# Tuning a minibinder against a POLO box duplicated region

The starting design was a 76-residue minibinder that laid two helices across its target, a POLO box duplicated region from Synechococcaceae (the sequence may be just one domain of the protein). All structures and binding changes here were predicted by computer, and none was measured.

Target sequence: MPASPALAAADAEPLEQRLAAWPSWSLPAPLPRPGQGDLIYPAWFAGRWQATNHDPSGTEPDLHYEVRFSANPQGQVVGDRAFNAAAIGQALLGEQLLQVRNDPHNPNRQLALLAGDQQLESTVVGRRTGLSSTQCFLADELALQVMHGPGDPRVSRVETLSRYALVSPNRIEAEQWQASYGSPAQGLAAEARRSWRGELVLERLDQERPT

Starting binder: EDLFDYVEDNKDLDKITAKELRKLVRKYAKENGISDSSVDLALGIVDHNADDDSKIGPRFLFFFFFFIFLIFPPPS

Backbone model:
């Protein structure tokens, strides 16, 4: 798989500095607006993977779901955001998640349909990526979350910083650091309201290459 | 006072069970006039993630209170 040109140029140091402050994150975060493009992954992400999400406290059982990544028309590897969000969301929400779909005009936006006529609109509004080595990739995204339902829309923000390491051709080991923030209507500056760190393992599924 | 503050005031989050969380969600919703559809959504999420006697873990608490912030308006 060809390497993404943007990843070859990006330095991971700003994200390592962000990590040093976790769980004491605040907004504004040092994350540029993403423009019209999607998150570009290293070429080694291409394919389908069995994900295992582990809670390091040991209090909760592992979650298991499939995620997938494929080349866009420009040959860059991107996540299948609607599929991946549906898989992760189903694991967390069960029957309460009905559907996730992409905005056809903005790869950074998805709409999740939930039970009870609730609809969650998620838009990435900040992104930074970096390589600390050819096999170690960091990505940080800040998402604006808008819930539509009965009454006025409700708004929050969630930041997720992930560090991925390709430990063998068929195995990615990762950590994810997350923080939630209140609505920007109460101010652009905010301190994290809640934080969580988890571990993720991706194990490559059968090697059928798309043509 | 939002639901997170309410729950934290009534139970130690390190020790709360799913049964206790459901009770507090129902009580808060009744006291604050939260719609049935929002309550059903919140309780469905708890039911998916834990049996009654299960301790609620930090992964679930992060995501649950993220969703509750979005579906349970604070009283004003």

Binder helix 4 made most of the contact. Its F62, F66 and L70 rested on the target's strands, F63 and F67 reached toward target L92 and L93, and R59 met the target's loop around E60. Binder helix 3 ran alongside the target helix spanning Q90 to L93. Each mutant was built on the best design at that point, the current lead.

## Helix 4 and its flanking loops

Versus the starting design, F63Q + P73F was predicted to bind worse. Binder F63 had nestled among target L92, Q178 and W196. Glutamine kept L92 and hydrogen-bonded to Q178 but let go of W196, while F73 settled against target R154, which proline had only grazed. A polar amide may be a poor substitute for phenylalanine here, though the two mutations were not separated.

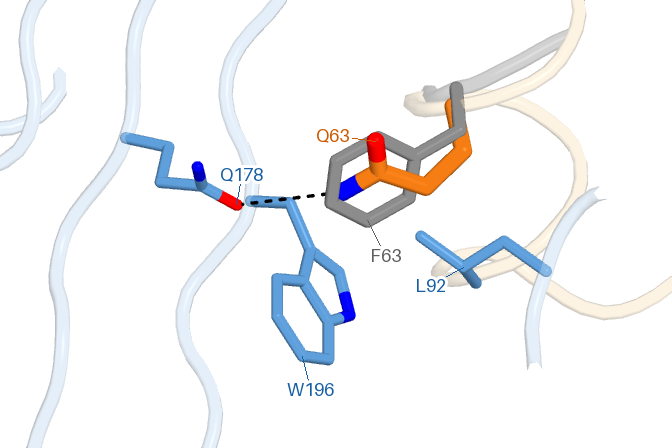
F63Q beside target L92, Q178 and W196, with the old side chain gray, the new one orange and target residues blue. Only one of the repeated predictions is pictured each time, with dashes for its possible hydrogen bonds; a bond that most other predictions lack is treated as absent in the text.

For this binder, F4Y + G57A greatly hindered predicted binding. Binder Y4 lay against target R194 just as phenylalanine had. A57, in the loop before helix 4, pressed on target E60, which glycine had hardly reached. The pose shifted, and binder P58 lost target D55 and S57. One reading is that this turn had little room for a side chain.

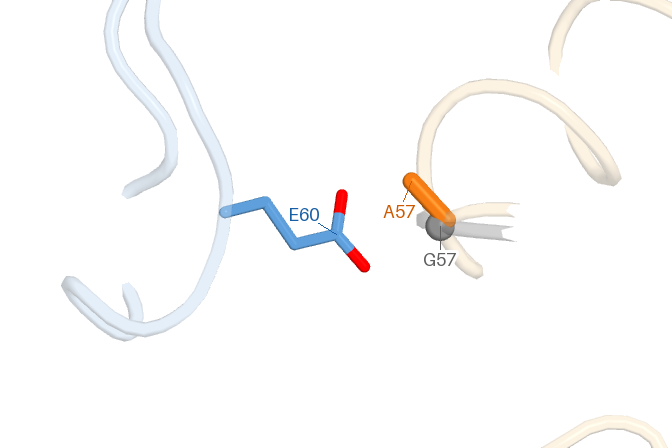
G57A near target E60, with the old binder laid onto the new pose.

G57K + F72K, placed in the current lead, shifted predicted binding sharply downward. Binder K57 leaned on target E60 without forming a salt bridge, and K72 lost phenylalanine's faint contact with target R154. The pose moved again, taking binder P58 off target D55. Both replacements of G57 had now accompanied a large loss, suggesting that glycine's small size or backbone freedom mattered.

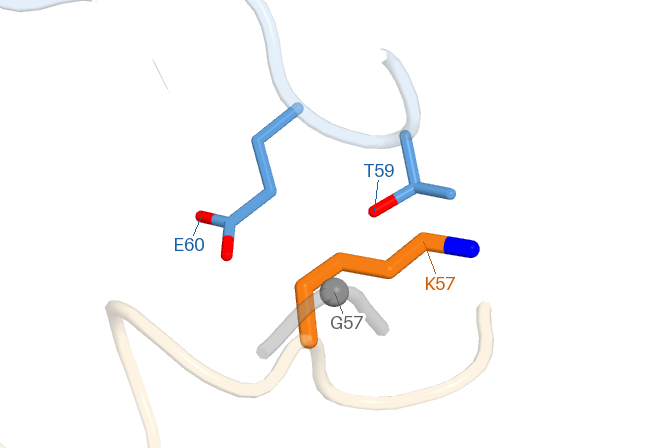
G57K with target T59 and E60.

The F69S + P73E change was about neutral for predicted binding. Serine gave up binder F69's contacts with target S156 and R193 and its backbone hydrogen bond to R154. Meanwhile binder E73 came against R154 and L70 picked up S156. Either the ring at 69 contributed little, or these gains covered for it. The starting design stayed in place.

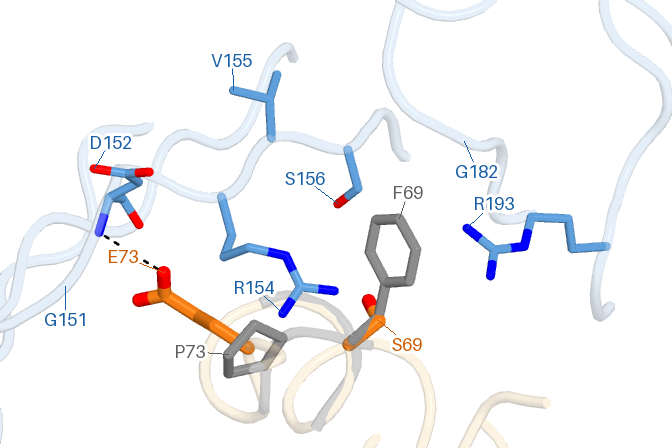
F69S + P73E with nearby target residues, including R154, S156 and R193.

## Helix 3 along the target's helix

Compared with the current lead, I45A + F60H was predicted to bind worse. Binder I45 had rested on target L93 and Q96, which alanine could scarcely reach. H60 kept the backbone hydrogen bond to target E60 and added further bonding and packing there. The lost hydrophobic bulk on helix 3 is a plausible cause, but a cost from histidine cannot be excluded.

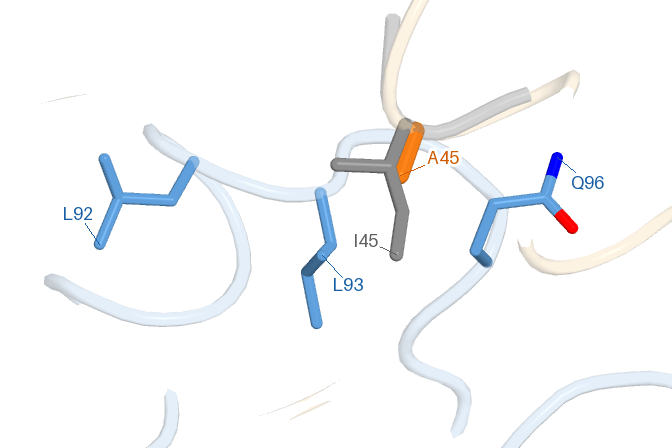
I45A facing target L92, L93 and Q96.

F4Y + H48N was roughly binding-neutral in the prediction and was not kept. Binder H48 had hydrogen-bonded to the backbone of target Q90, A91 and G94. Asparagine bonded to the backbone of A91 and L92 instead and still touched L93 and G94, so a smaller polar group seemed able to do a similar job. Binder Y4 again sat on target R194, and its tolerance here pointed more suspicion at G57A in the earlier pairing.

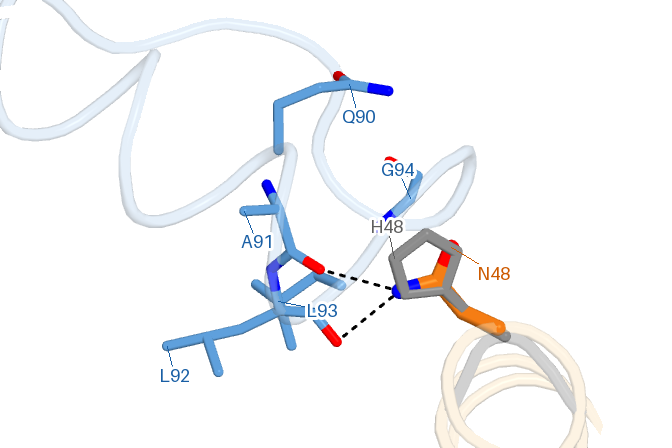
H48N alongside target Q90 through G94.

## Contacts with the target's strands

Placed in the current lead, K55V + L70M left predicted binding about where it was. Valine nearly lost binder K55's contact with target T59. At binder position 70, flexible methionine retained target M147, R154 and V155 and spread onto Q145, V146 and S156. The wider footprint brought no net gain, so the lead was unchanged.

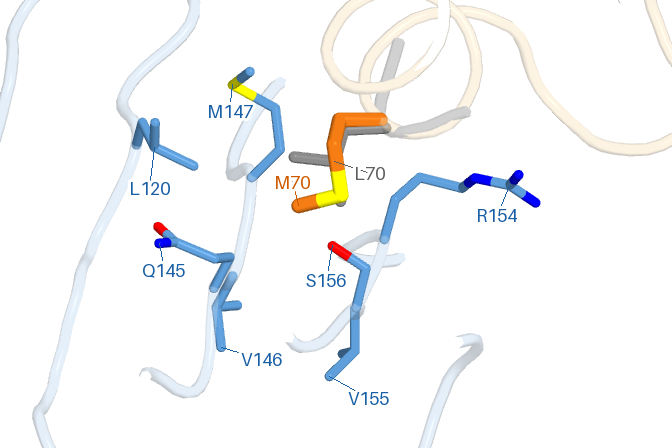
L70M against the target strands carrying Q145 to M147 and R154 to S156.

The F4D + F69I change also came out about neutral for modelled binding. Binder D4 formed salt bridges with target R193 and R194, while I69 kept the backbone bond to target R154 but lost S156 and R193. Exposed salt bridges often yield little because the charges are already well solvated, which may apply here. Neither mutation was carried forward.

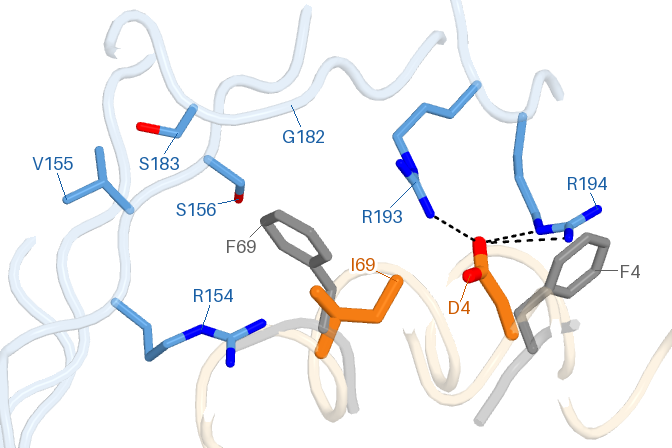
F4D + F69I with nearby target residues, including R154, S156, R193 and R194.

## Binder position 59 and the target's E60 loop

Versus the current lead, R59Q + L70K was predicted to bind far worse. Binder R59 had formed a salt bridge with target E60, hydrogen-bonded to N53 and the P61 backbone, and lain against L63 and W196. Glutamine kept only the backbone bond to E60 and the W196 contact. The pose shifted, and binder K70 ended up by target I88, L92 and W196, away from leucine's site. Losing the arginine network and putting a charge at a hydrophobic position could both have hurt.

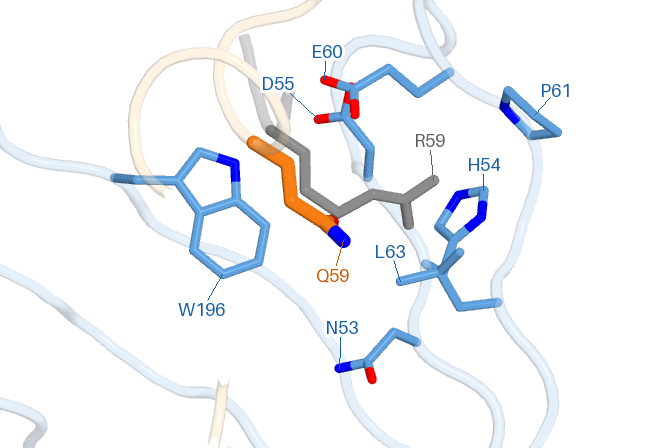
R59Q with target N53, E60, P61, L63 and W196 among the surrounding residues.

For this binder, F4H + R59K hindered predicted binding. Binder H4 stayed on target R194 and added a hydrogen bond. K59 preserved much of arginine's packing and the bonds to target N53, but lost the E60 salt bridge and the P61 backbone bond. Positive charge alone appeared insufficient, perhaps because lysine cannot donate hydrogen bonds in as many directions as arginine.

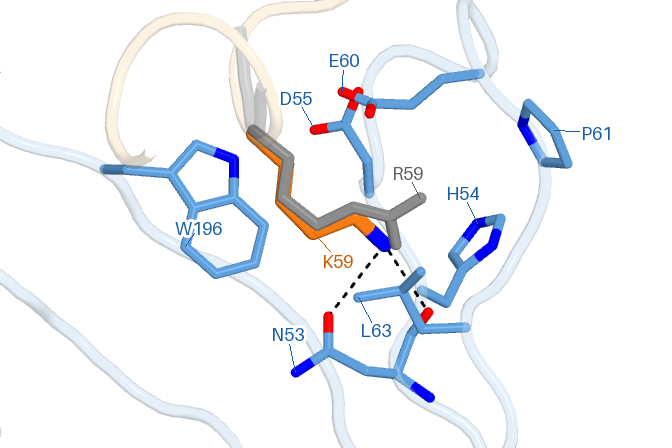
R59K near target N53, D55, E60, P61, L63 and W196.

R59T + I71F, introduced into the current lead, moved predicted binding strongly in the unfavorable direction. Short T59 retained only the backbone bond to target E60. Binder F71 found no stable partner where isoleucine had touched target M147, and the pose shifted. Every replacement of R59 so far had lost the salt bridge, and the shorter, uncharged ones came with the larger drops, although each had a companion mutation.

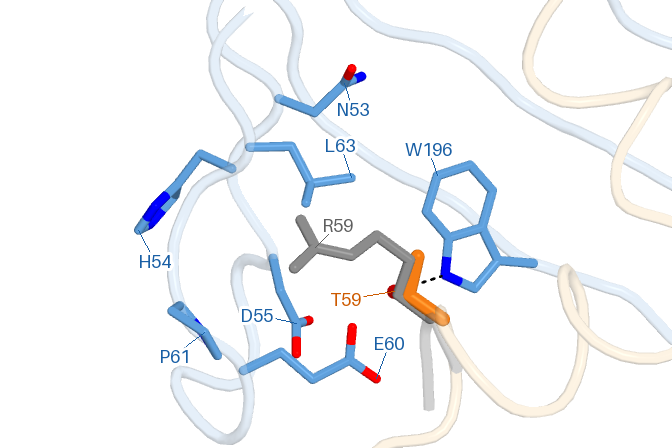
R59T with target N53, E60, P61, L63 and W196 among the residues shown.

## The rim around target R154 and Q118

The D2E + S38I change helped predicted binding, and this mutant became the current lead. Near the binder's N-terminus, the longer E2 formed a salt bridge with target R154, whereas aspartate had paired with R193. On helix 3, I38 gave up serine's hydrogen bond to target Q118 and only brushed it. Binder F69 also gained packing against R154, and F72 a backbone bond to it. Closer engagement of that arginine may explain the gain, but neither mutation was tested alone.

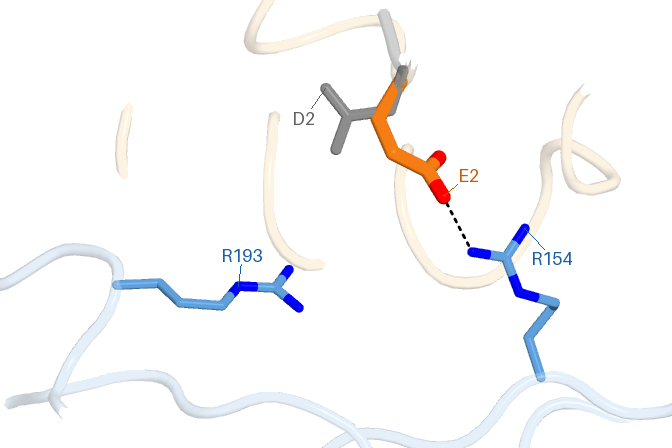
D2E with target R154 and R193.

Against the new lead, I71Q + P73Q was predicted to bind worse. Binder I71 had rested on target Q118 and M147. Q71 hydrogen-bonded to Q118 and touched M147 and R154, while Q73 added a backbone bond to R154. Elsewhere, binder F65 lost target R194, F66 lost Q145, and G57 lost a backbone bond to E60 that it made in this lead. The new polar contacts may have come at the expense of helix 4's seating.

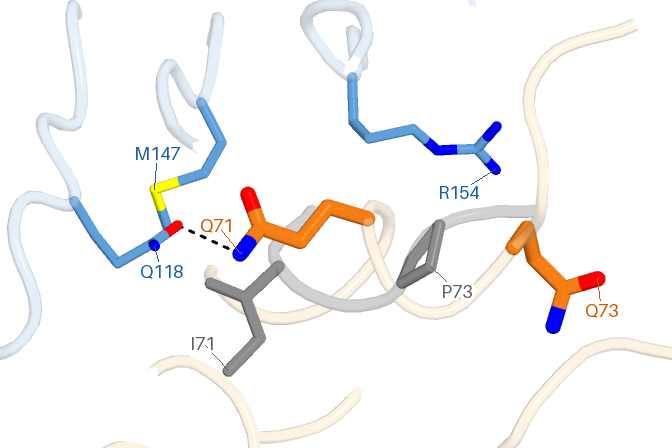
I71Q + P73Q with target Q118, M147 and R154.

## Helix 4 and its neighbors

R59K + L61E severely hindered predicted binding for this binder. No reliable pose emerged, so contacts could not explain the result. Binder L61 had made no consistent target contact, and the earlier R59K mutant had suffered less. Glutamate at 61 might have disturbed the binder's own packing, but the lead and the companion mutation both differed between those mutants.

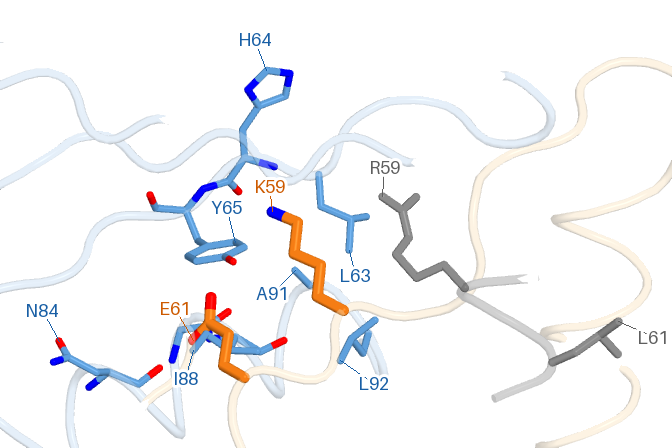
The R59K + L61E variant laid onto the earlier design's pose, near target L63, Y65, I88 and L92.

Placed in the current lead, F63Y + F72A shifted predicted binding unfavorably. In this lead, binder F63 touched target L92. Tyrosine added Q178 and W196 and hydrogen-bonded to Q178, while A72 lost the backbone bond to target R154. The pose moved, and binder P58 came off W196. As with F63Q, a polar group bonding to Q178 accompanied a decline, hinting that the site preferred a purely nonpolar side chain.

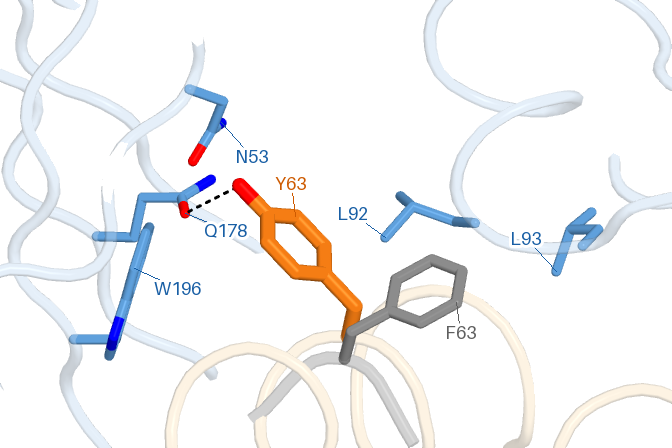
F63Y among target N53, L92, L93, Q178 and W196.

The K55H + P58R change hurt predicted binding. Binder H55 lost touch with target T59. P58, at the start of helix 4, had fitted against target D55, S57 and W196, but arginine made only a backbone bond to E60, with no salt bridge despite the nearby acids. Proline's compact ring probably suited both that surface and the first turn of a helix.

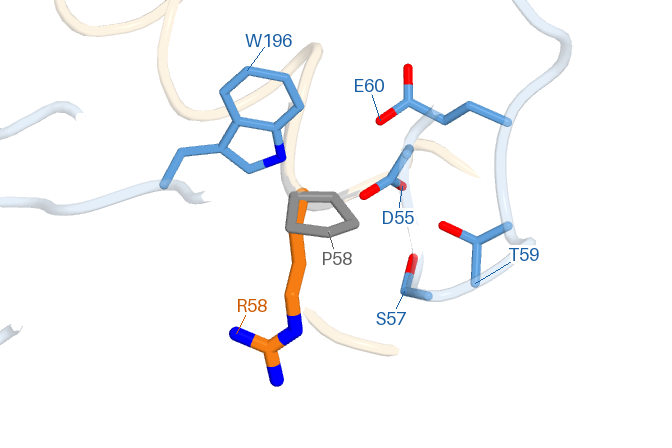
P58R with target D55, S57, T59, E60 and W196.

Versus the current lead, G44K + F69Y was predicted to bind better, and it took over as the lead. On binder helix 3, K44 reached target Q96, which glycine had hardly touched. Y69 kept the backbone bond to target R154 and the contacts with S156 and R193, while losing the packing against R154. Lysine may have added useful surface and steadied the helix, since it favors helices more than glycine does, but the contacts did not show which mutation mattered.

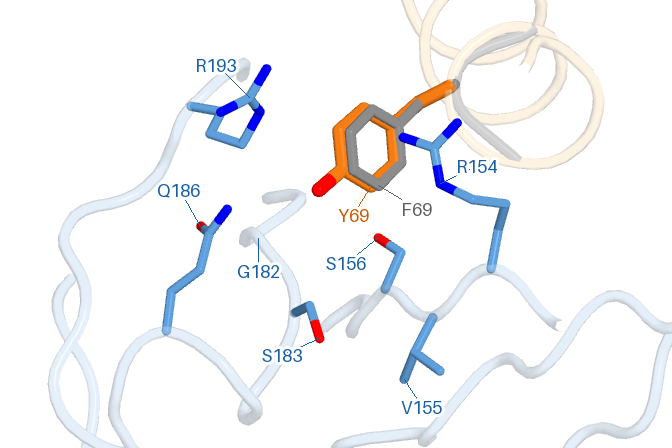
F69Y with nearby target residues, including R154, S156 and R193.

## The resulting complex

The best design overall carried D2E + S38I + G44K + F69Y. It was predicted to bind better than the start, with a confidently modelled interface.

Final binder: EELFDYVEDNKDLDKITAKELRKLVRKYAKENGISDSIVDLALKIVDHNADDDSKIGPRFLFFFFFFIYLIFPPPS

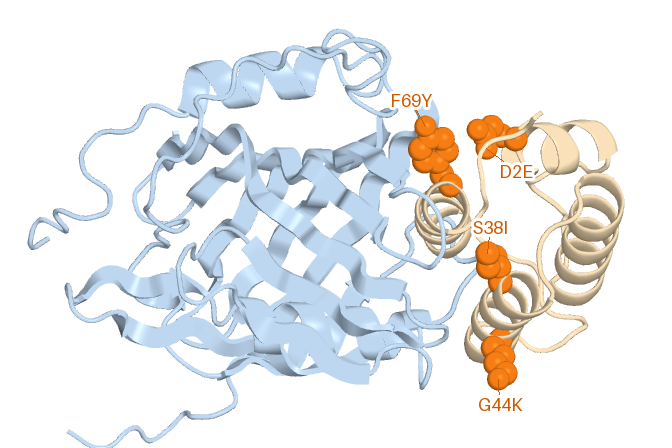
The whole final complex, with the target pale blue, the binder pale orange and side chains that differ from the start as orange spheres.

## What this target wants from a binder

Mutations always came in pairs, so preferences at single positions remain inferences. The predictions favored glycine, proline and arginine at binder positions 57, 58 and 59, facing the target's E60 loop and W196. Even lysine did not appear to replace that arginine.

They also favored a nonpolar face, with phenylalanine at binder 63 and isoleucine at 45 toward target L92 and L93, leucine or methionine at 70, and isoleucine at 71 near target M147. Binder F62, F66 and F67 covered much of the target's surface but were never varied. At binder 48, histidine or asparagine could bond to the target helix's backbone.

The periphery allowed more freedom, with binder positions 4 and 69 accepting varied side chains. The favored pairs were E2 with I38 and K44 with Y69, although E2 and I38 made no steady target contact in the final model. The predictions argued against adding a side chain at binder 57, replacing P58 or R59, shrinking I45, putting charge at 61 or 70, or trading the nonpolar character of 63 and 71 for extra hydrogen bonds.